# A minibinder against ferredoxin, swap by swap

The starting design was a 69-residue minibinder that rested its second and third helices, and the loop between them, against a helical face of its target, ferredoxin.

Target sequence: MNVNHFLQTHPQNLTNIEGLTACIKSCYACSEACTLCADACLAEEEVARLRRCIRTCLDCAAICEVTGQVVARQTEVNPKLLRAQLEACATACNICAMECESHAEHHEHCQLCAKSCRACEKACQELLTTL

Starting binder: NSNLSPAERERAIRAAMAEIVREAEQIVAADPTEDSQKLLRILRFNQEDYDDPAFALRVMQQLLAEYLQ

Backbone model:
Amino acid sequence: MNVNHFLQTHPQNLTNIEGLTACIKSCYACSEACTLCADACLAEEEVARLRRCIRTCLDCAAICEVTGQVVARQTEVNPKLLRAQLEACATACNICAMECESHAEHHEHCQLCAKSCRACEKACQELLTTL
Amino acid sequence: NSNLSPAERERAIRAAMAEIVREAEQIVAADPTEDSQKLLRILRFNQEDYDDPAFALRVMQQLLAEYLQ
């Protein structure tokens, strides 16, 4: 998806297109990774040991999807709402990253998901510093 | 330190990461709980982040600080 190009065409002449692009792309990528990881965890023989990982991936997937949508909406931004959503997403990404990292040695899908969550956590935190 | 070259900065970051991992290893040796072993695994995973070592160091510092509170 050409998020950067879409933002460049926005009628309001957006600033920080780089930070917005990174955050939007990271949020959708993280939602996808968390969805795939949660399902892969369900297929493992050690599924009971992965219960928390599944739960945190499901939470993170939902929160990241909504966050990508909210950040993409640059018309009439409410900064209080945007800040609150980015903080929640960074928190969800941090929690999910920690959980997936703890399983990464034995489950490659957890390793991949953890990297996506850390990228999204970073992008949310960096965008927050510009508000 | 603001006077460091990029290579010197990376070496300083890697040294700080190694110190955090050594501290976690001591924690596990003294009290090998599930939580302390999980901490060490997470720190070692982030230590291997070559894309953004400064961010990884900040993650590791926060993880250790939260564990110790």
């Amino acid at each position: 998806m050409n998020v950067n190009h879409f933002l460049q065409t926005h009628p309001q002449n957006l600033t920080n297109i780089e930070g917005l692009t990174a955050c939007i792309k990271s949020c959708y990528a993280c939602s996808e990774a968390c969805t795939l990881c949660a399902d892969a965890c369900l297929a493992e023989e050690e599924v009971a040991r992965l219960r928390r990982c599944i739960r945190t991936c499901l939470d993170c997937a939902a929160i990241c999807e909504v966050t990508g949508q909210v950040v993409a909406r640059q018309t009439e931004v409410n900064p209080k709402l945007l800040r609150a959503q980015l903080e929640a997403c960074a928190t969800a990404c941090n929690i999910c990253a920690m959980e997936c990292e703890s399983h990464a040695e034995h489950h490659e899908h957890c390793q991949l998901c953890a990297k996506s969550c850390r990228a999204c956590e970073k992008a949310c935190q960096e965008l927050l510093t510009t508000l | 330190n603001s006077n460091l070259s990029p290579a010197e900065r990376e070496r300083a970051i890697r040294a700080a990461m190694a110190e955090i991992v050594r501290e976690a290893e001591q924690i596990v040796a003294a009290d090998p709980t599930e939580d302390s072993q999980k901490l060490l695994r997470i720190l070692r995973f982030n230590q291997e982040d070559y894309d953004d070592p400064a961010f990884a160091l900040r993650v590791m510092q926060q993880l250790l600080a939260e564990y110790l509170q």

All structures and binding effects described here were predicted by computation, and none was measured in an experiment.

On the binder's second helix, Lys38 formed a salt bridge with target Glu99 and touched Ser102, while sitting near the positive charge of target Arg52. Binder Arg41 hydrogen-bonded to the backbone of Ser102, and binder Asn46 to target Glu101. From the same helix, Ile42 lay against target Met98, Glu101 and Ser102, and Phe45 spread across target Glu101, Ala104, Gln111, Ala114 and Lys115.

In the binder's loop, Asp52 paired with target Lys122. The third helix set Phe55 against target Arg118, Glu121 and Lys122, and Leu63 against target Met98. Each mutant below was made from, and compared with, the best design at that point, called the parent.

1. K38A/F45N/F55Q made predicted affinity fall sharply. The mutant could not be placed reliably on the target, so its new contacts were unknown. Alanine could not supply the salt bridge to target Glu99, and both aromatic rings at the interface had become smaller, polar amides. Lost packing and charge pairing were plausible causes, though no single swap could be blamed.

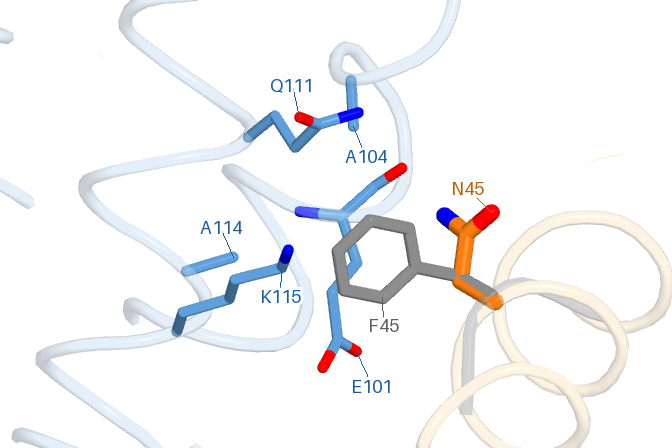
F45N laid onto the parent's pose, with the old side chain in gray, the new one in orange, and target Glu101, Ala104, Gln111, Ala114 and Lys115 in blue. The close-ups each come from a single predicted structure, whose polar contacts are dashed; the description keeps to bonds found in a majority of the models.

2. V59T was expected to be a weaker binder than the parent. Val59, on the binder's third helix, only grazed target Arg118, and threonine did the same. Threonine has nearly the shape of valine, with a hydroxyl replacing a methyl group, and the contacts did not explain why that mattered.

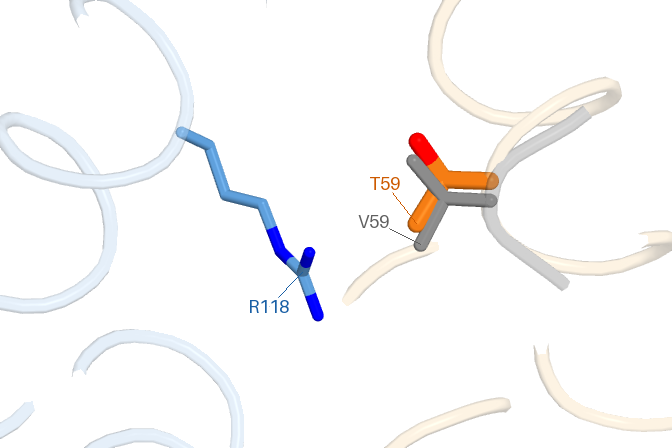
V59T beside target Arg118.

3. With N46G/D52N/F55Y, predicted affinity fell a long way, and no dependable binding pose emerged. Glycine removed the side chain that had hydrogen-bonded to target Glu101, and it also tends to loosen helices. Asparagine at 52 lacked the charge to pair with target Lys122, while tyrosine added a hydroxyl to the ring at 55. Any of these could have contributed.

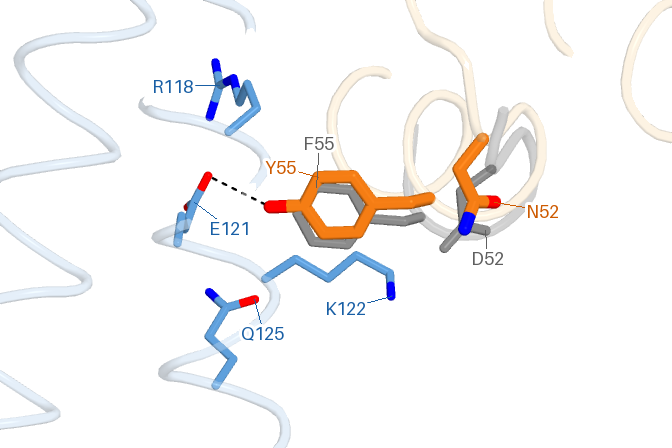
F55Y and D52N with target Arg118, Glu121, Lys122 and Gln125.

4. R41Q/I42F/F55L was expected to be a much weaker binder. Its position on the target was uncertain, leaving only the parent's contacts as a guide. Glutamine may have been too short to reach the backbone of target Ser102, phenylalanine too bulky for the space beside Met98, or leucine too small to cover Arg118 and Lys122. The starting design remained the parent.

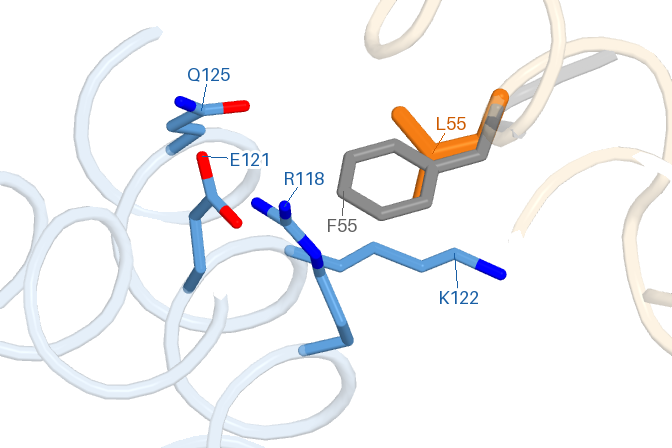
F55L superimposed on the parent's pose, near target Arg118, Glu121, Lys122 and Gln125.

5. D49N made predicted affinity rise sharply. Asp49, in the binder's loop, had no lasting contact with the target, and asparagine merely brushed target Lys115. The larger change was next door: binder Tyr50 gained a hydrogen bond to target Glu101 and settled against Lys115 and Arg118, while binder Phe45 gave up target Ala114 and Lys115. Removing the charge may have let the loop adopt a shape that brought the tyrosine into the interface. This mutant became the parent.

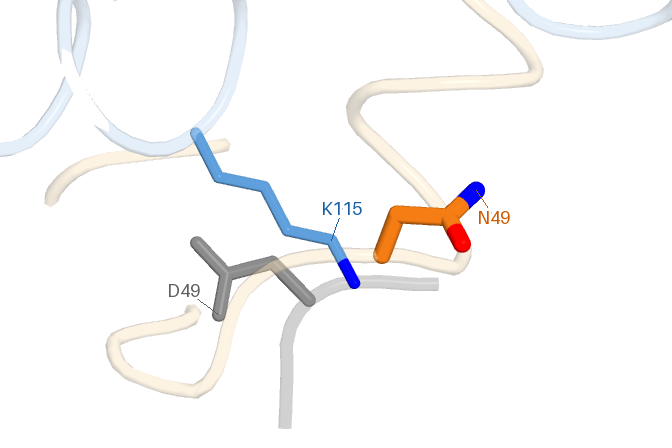
D49N beside target Lys115.

6. Predicted affinity fell with K38P/R41V/L63Q. Proline at 38 lost the salt bridge to target Glu99 and found no steady partner. Valine at 41 touched target Ser102, but its side chain could not hydrogen-bond to the backbone as arginine had. Glutamine at 63 still met target Met98, though as a polar partner for a greasy side chain. The missing polar bonds were a likely cost, as was proline's tendency to disturb helices.

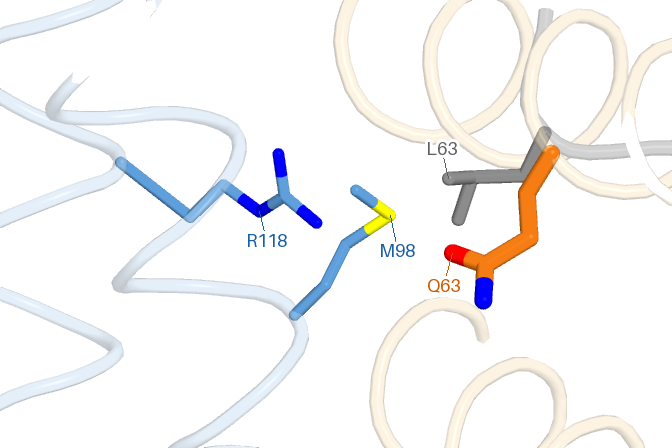
L63Q with target Met98 and Arg118.

7. V59N left predicted affinity essentially unchanged. In this parent, binder Val59 rested against target Arg118, and asparagine did so too. Elsewhere, binder Asp52 no longer sat near the like charge of target Glu126, and binder Phe55 lost touch with target Glu121, changes that may have offset each other. The parent was kept.

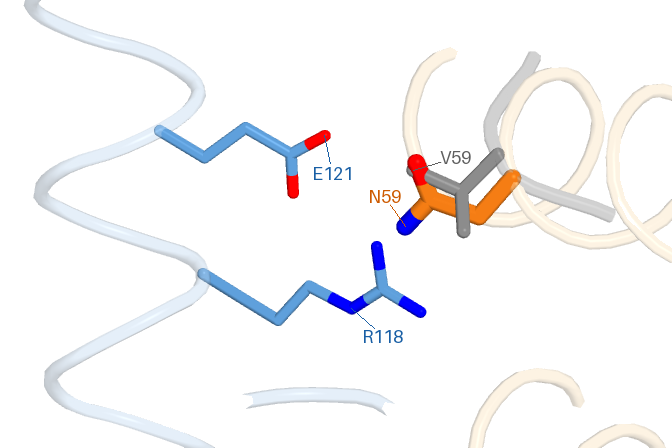
V59N with target Arg118 and Glu121.

8. Y50Q was expected to be a weaker binder. Glutamine in the loop still reached target Arg118, but it lost tyrosine's hydrogen bond to Glu101 and its contact with Lys115. Binder Phe45 returned to target Ala114 and Lys115, as in the starting design. Tyrosine probably suited this spot because its ring could lie along the long lysine and arginine side chains while its hydroxyl reached the glutamate. The result supported the idea that D49N had acted through its neighbor.

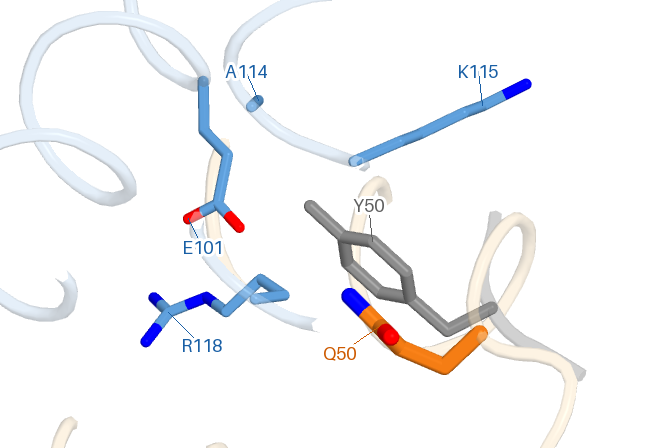
Y50Q among target Glu101, Ala114, Lys115 and Arg118.

9. I42N/R58N/L63W brought a steep fall in predicted affinity. Binder Ile42 had fitted against target Met98, Glu101 and Ser102, whereas asparagine only skimmed the latter two. Position 58 lost a faint contact with target Gln125, and tryptophan at 63 stayed on Met98. Binder Arg41 also lost its hydrogen bond to Ser102, and binder Lys38 was no longer near target Arg52. The pattern suggested that the second helix had become less well seated, although the swaps could not be judged separately.

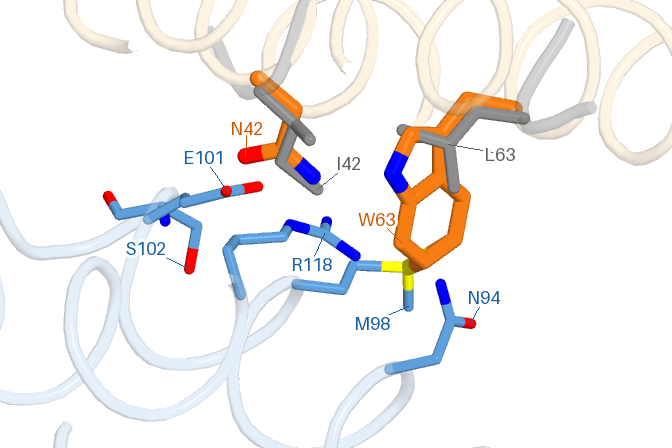
L63W and I42N with target Asn94, Met98, Glu101, Ser102 and Arg118.

10. D31S was expected to bind about as well as the parent. Neither aspartate nor serine at this loop position made lasting contact with the target, which fitted the neutral outcome. The swap was not carried forward.

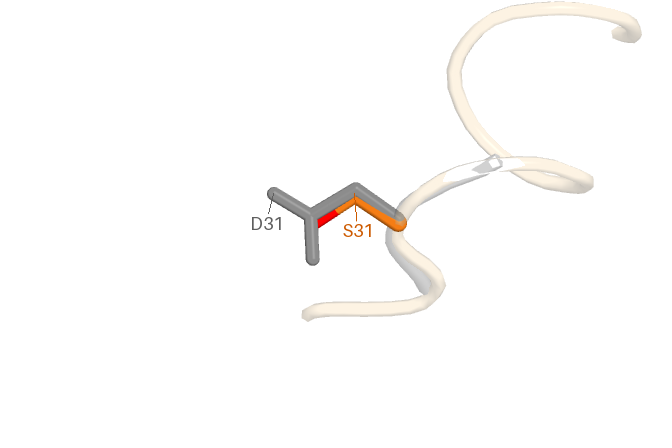
D31S, with no target residue near enough to be drawn.

11. Predicted affinity fell heavily for F45D/N49E/Y50L, and the mutant had no trustworthy pose. Aspartate put a negative charge where binder Phe45 had lain against target Glu101, inviting repulsion. Glutamate restored a negative charge at 49, and leucine lacked both the ring and the hydroxyl of binder Tyr50. Together they probably dismantled the interface around Glu101.

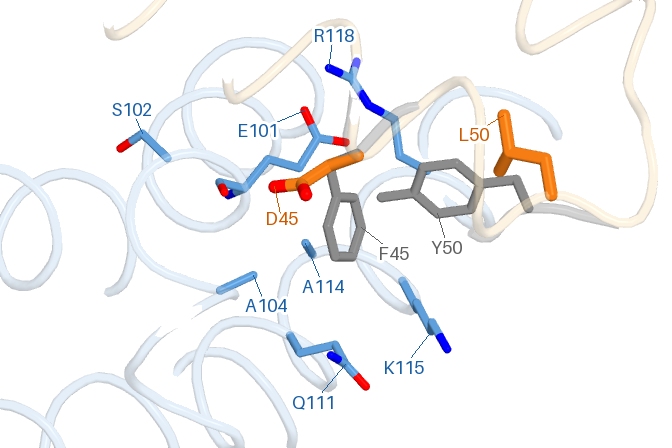
F45D and Y50L laid onto the parent's pose, with target residues including Glu101, Ala104, Gln111, Lys115 and Arg118.

12. K38R/P53V/V59N was expected to be a stronger binder. Arginine at 38 kept lysine's salt bridge to target Glu99, its contact with Ser102 and its proximity to Arg52. Position 53 stayed out of the interface, and position 59 stayed against target Arg118, so the contacts did not account for the gain. Arginine may have paired better with the glutamate, or replacing proline may have adjusted the third helix. V59N alone had been neutral, but neither of the others was tested singly. All three swaps passed into the new parent.

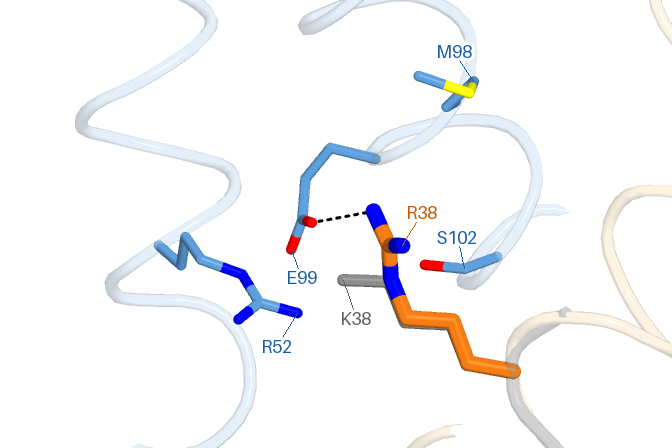
K38R with target Arg52, Met98, Glu99 and Ser102.

13. With R38Y, predicted affinity fell. Tyrosine still touched target Ser102, but offered Glu99 a hydrogen bond in place of a salt bridge. It also removed the positive charge near target Arg52, so the attraction to Glu99 appeared to be worth more than relief from that repulsion.

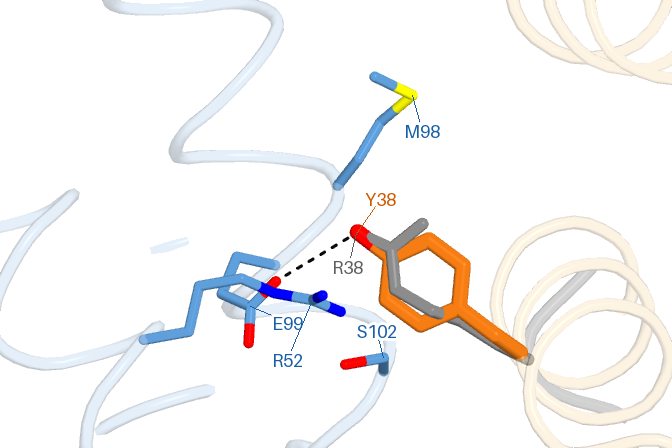
R38Y with target Arg52, Met98, Glu99 and Ser102.

14. Predicted affinity held steady with E48K. This position on the binder's second helix had no persistent target partner with either charge, which probably explained its tolerance. Binder Leu63 lost contact with target Met98 at no evident cost. The parent stayed as it was.

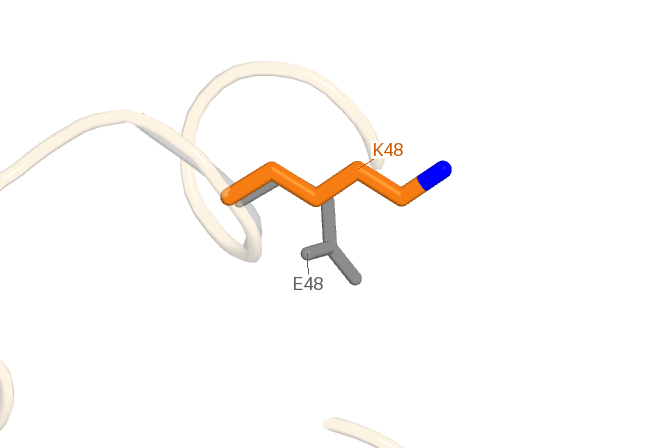
E48K, with no target residue close enough to show.

15. N46T/Y50F/L63H was expected to be a far weaker binder, and its placement on the target was unresolved. In the parent, binder Asn46 and Tyr50 both hydrogen-bonded to target Glu101. Phenylalanine had no hydroxyl to offer, and threonine may not have reached, while histidine made the partner of target Met98 more polar. Losing the hold on Glu101 was a reasonable explanation, but this mutant did not isolate it.

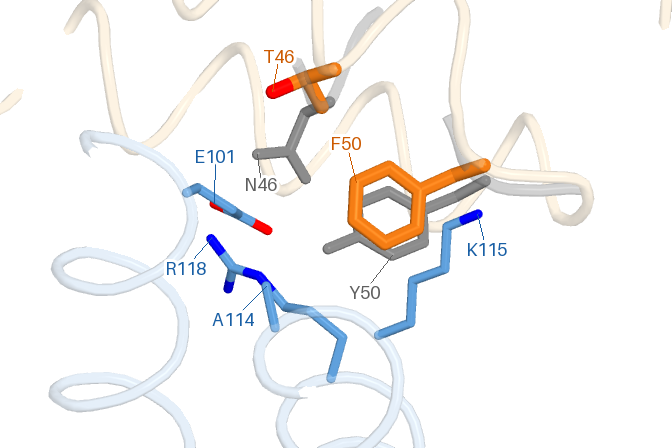
Y50F and N46T with target Glu101, Ala114, Lys115 and Arg118.

16. F45M made predicted affinity fall. Methionine touched the same target residues as phenylalanine (Glu101, Ala104 and Gln111), but a flexible chain may have covered them less well than a flat, rigid ring. Binder Leu63 also came away from target Met98, although that loss had accompanied a neutral outcome in E48K. The parent was retained.

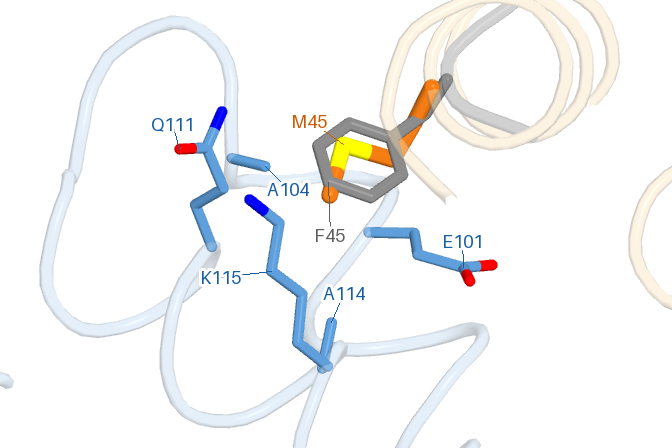
F45M with target Glu101, Ala104, Gln111, Ala114 and Lys115.

The best design overall was mutant 12, which differed from the start by K38R/D49N/P53V/V59N. Its interface was modelled with confidence, and it was expected to be a much stronger binder than the starting design.

Final binder: NSNLSPAERERAIRAAMAEIVREAEQIVAADPTEDSQRLLRILRFNQENYDDVAFALRNMQQLLAEYLQ

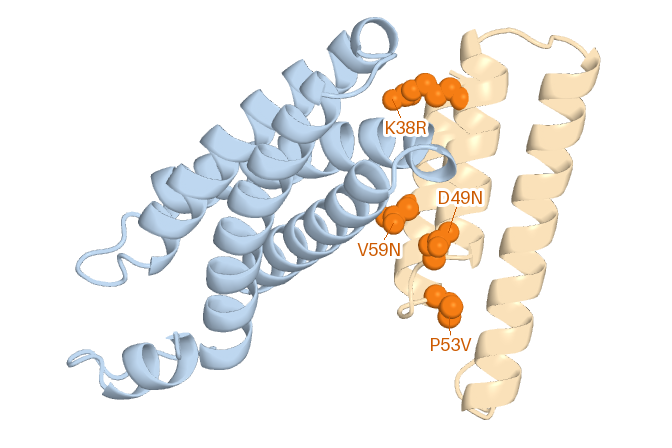
The whole final complex, with the target in pale blue, the binder in pale orange, and the side chains changed by K38R/D49N/P53V/V59N as orange spheres.

Against this target, the predictions favored a binder that surrounded target Glu101, with hydrogen bonds from binder Asn46 and Tyr50 and nonpolar packing from Ile42 and Phe45. Single swaps gave the clearest guidance: tyrosine over glutamine at 50, an aromatic ring over methionine at 45, and a positive side chain at 38 to pair with target Glu99. The largest predicted gain came from neutral asparagine at 49, which hardly met the target itself but seemed to bring Tyr50 into place.

The favored design also kept binder Arg41 on the backbone of target Ser102, acidic Asp52 opposite target Lys122, aromatic Phe55 across target Arg118 and Lys122, and nonpolar Leu63 on target Met98. These binder positions, like 42 and 46, were changed only in combinations, so their individual needs were less certain. Position 59 accepted valine or asparagine beside target Arg118, though threonine fared worse in the starting design, and positions 31 and 48 tolerated the swaps tried. The predictions argued against returning to aspartate at 49, giving up the charge at 38, shrinking the aromatic side chains at the interface, and stripping away the hydrogen bonds to target Glu101.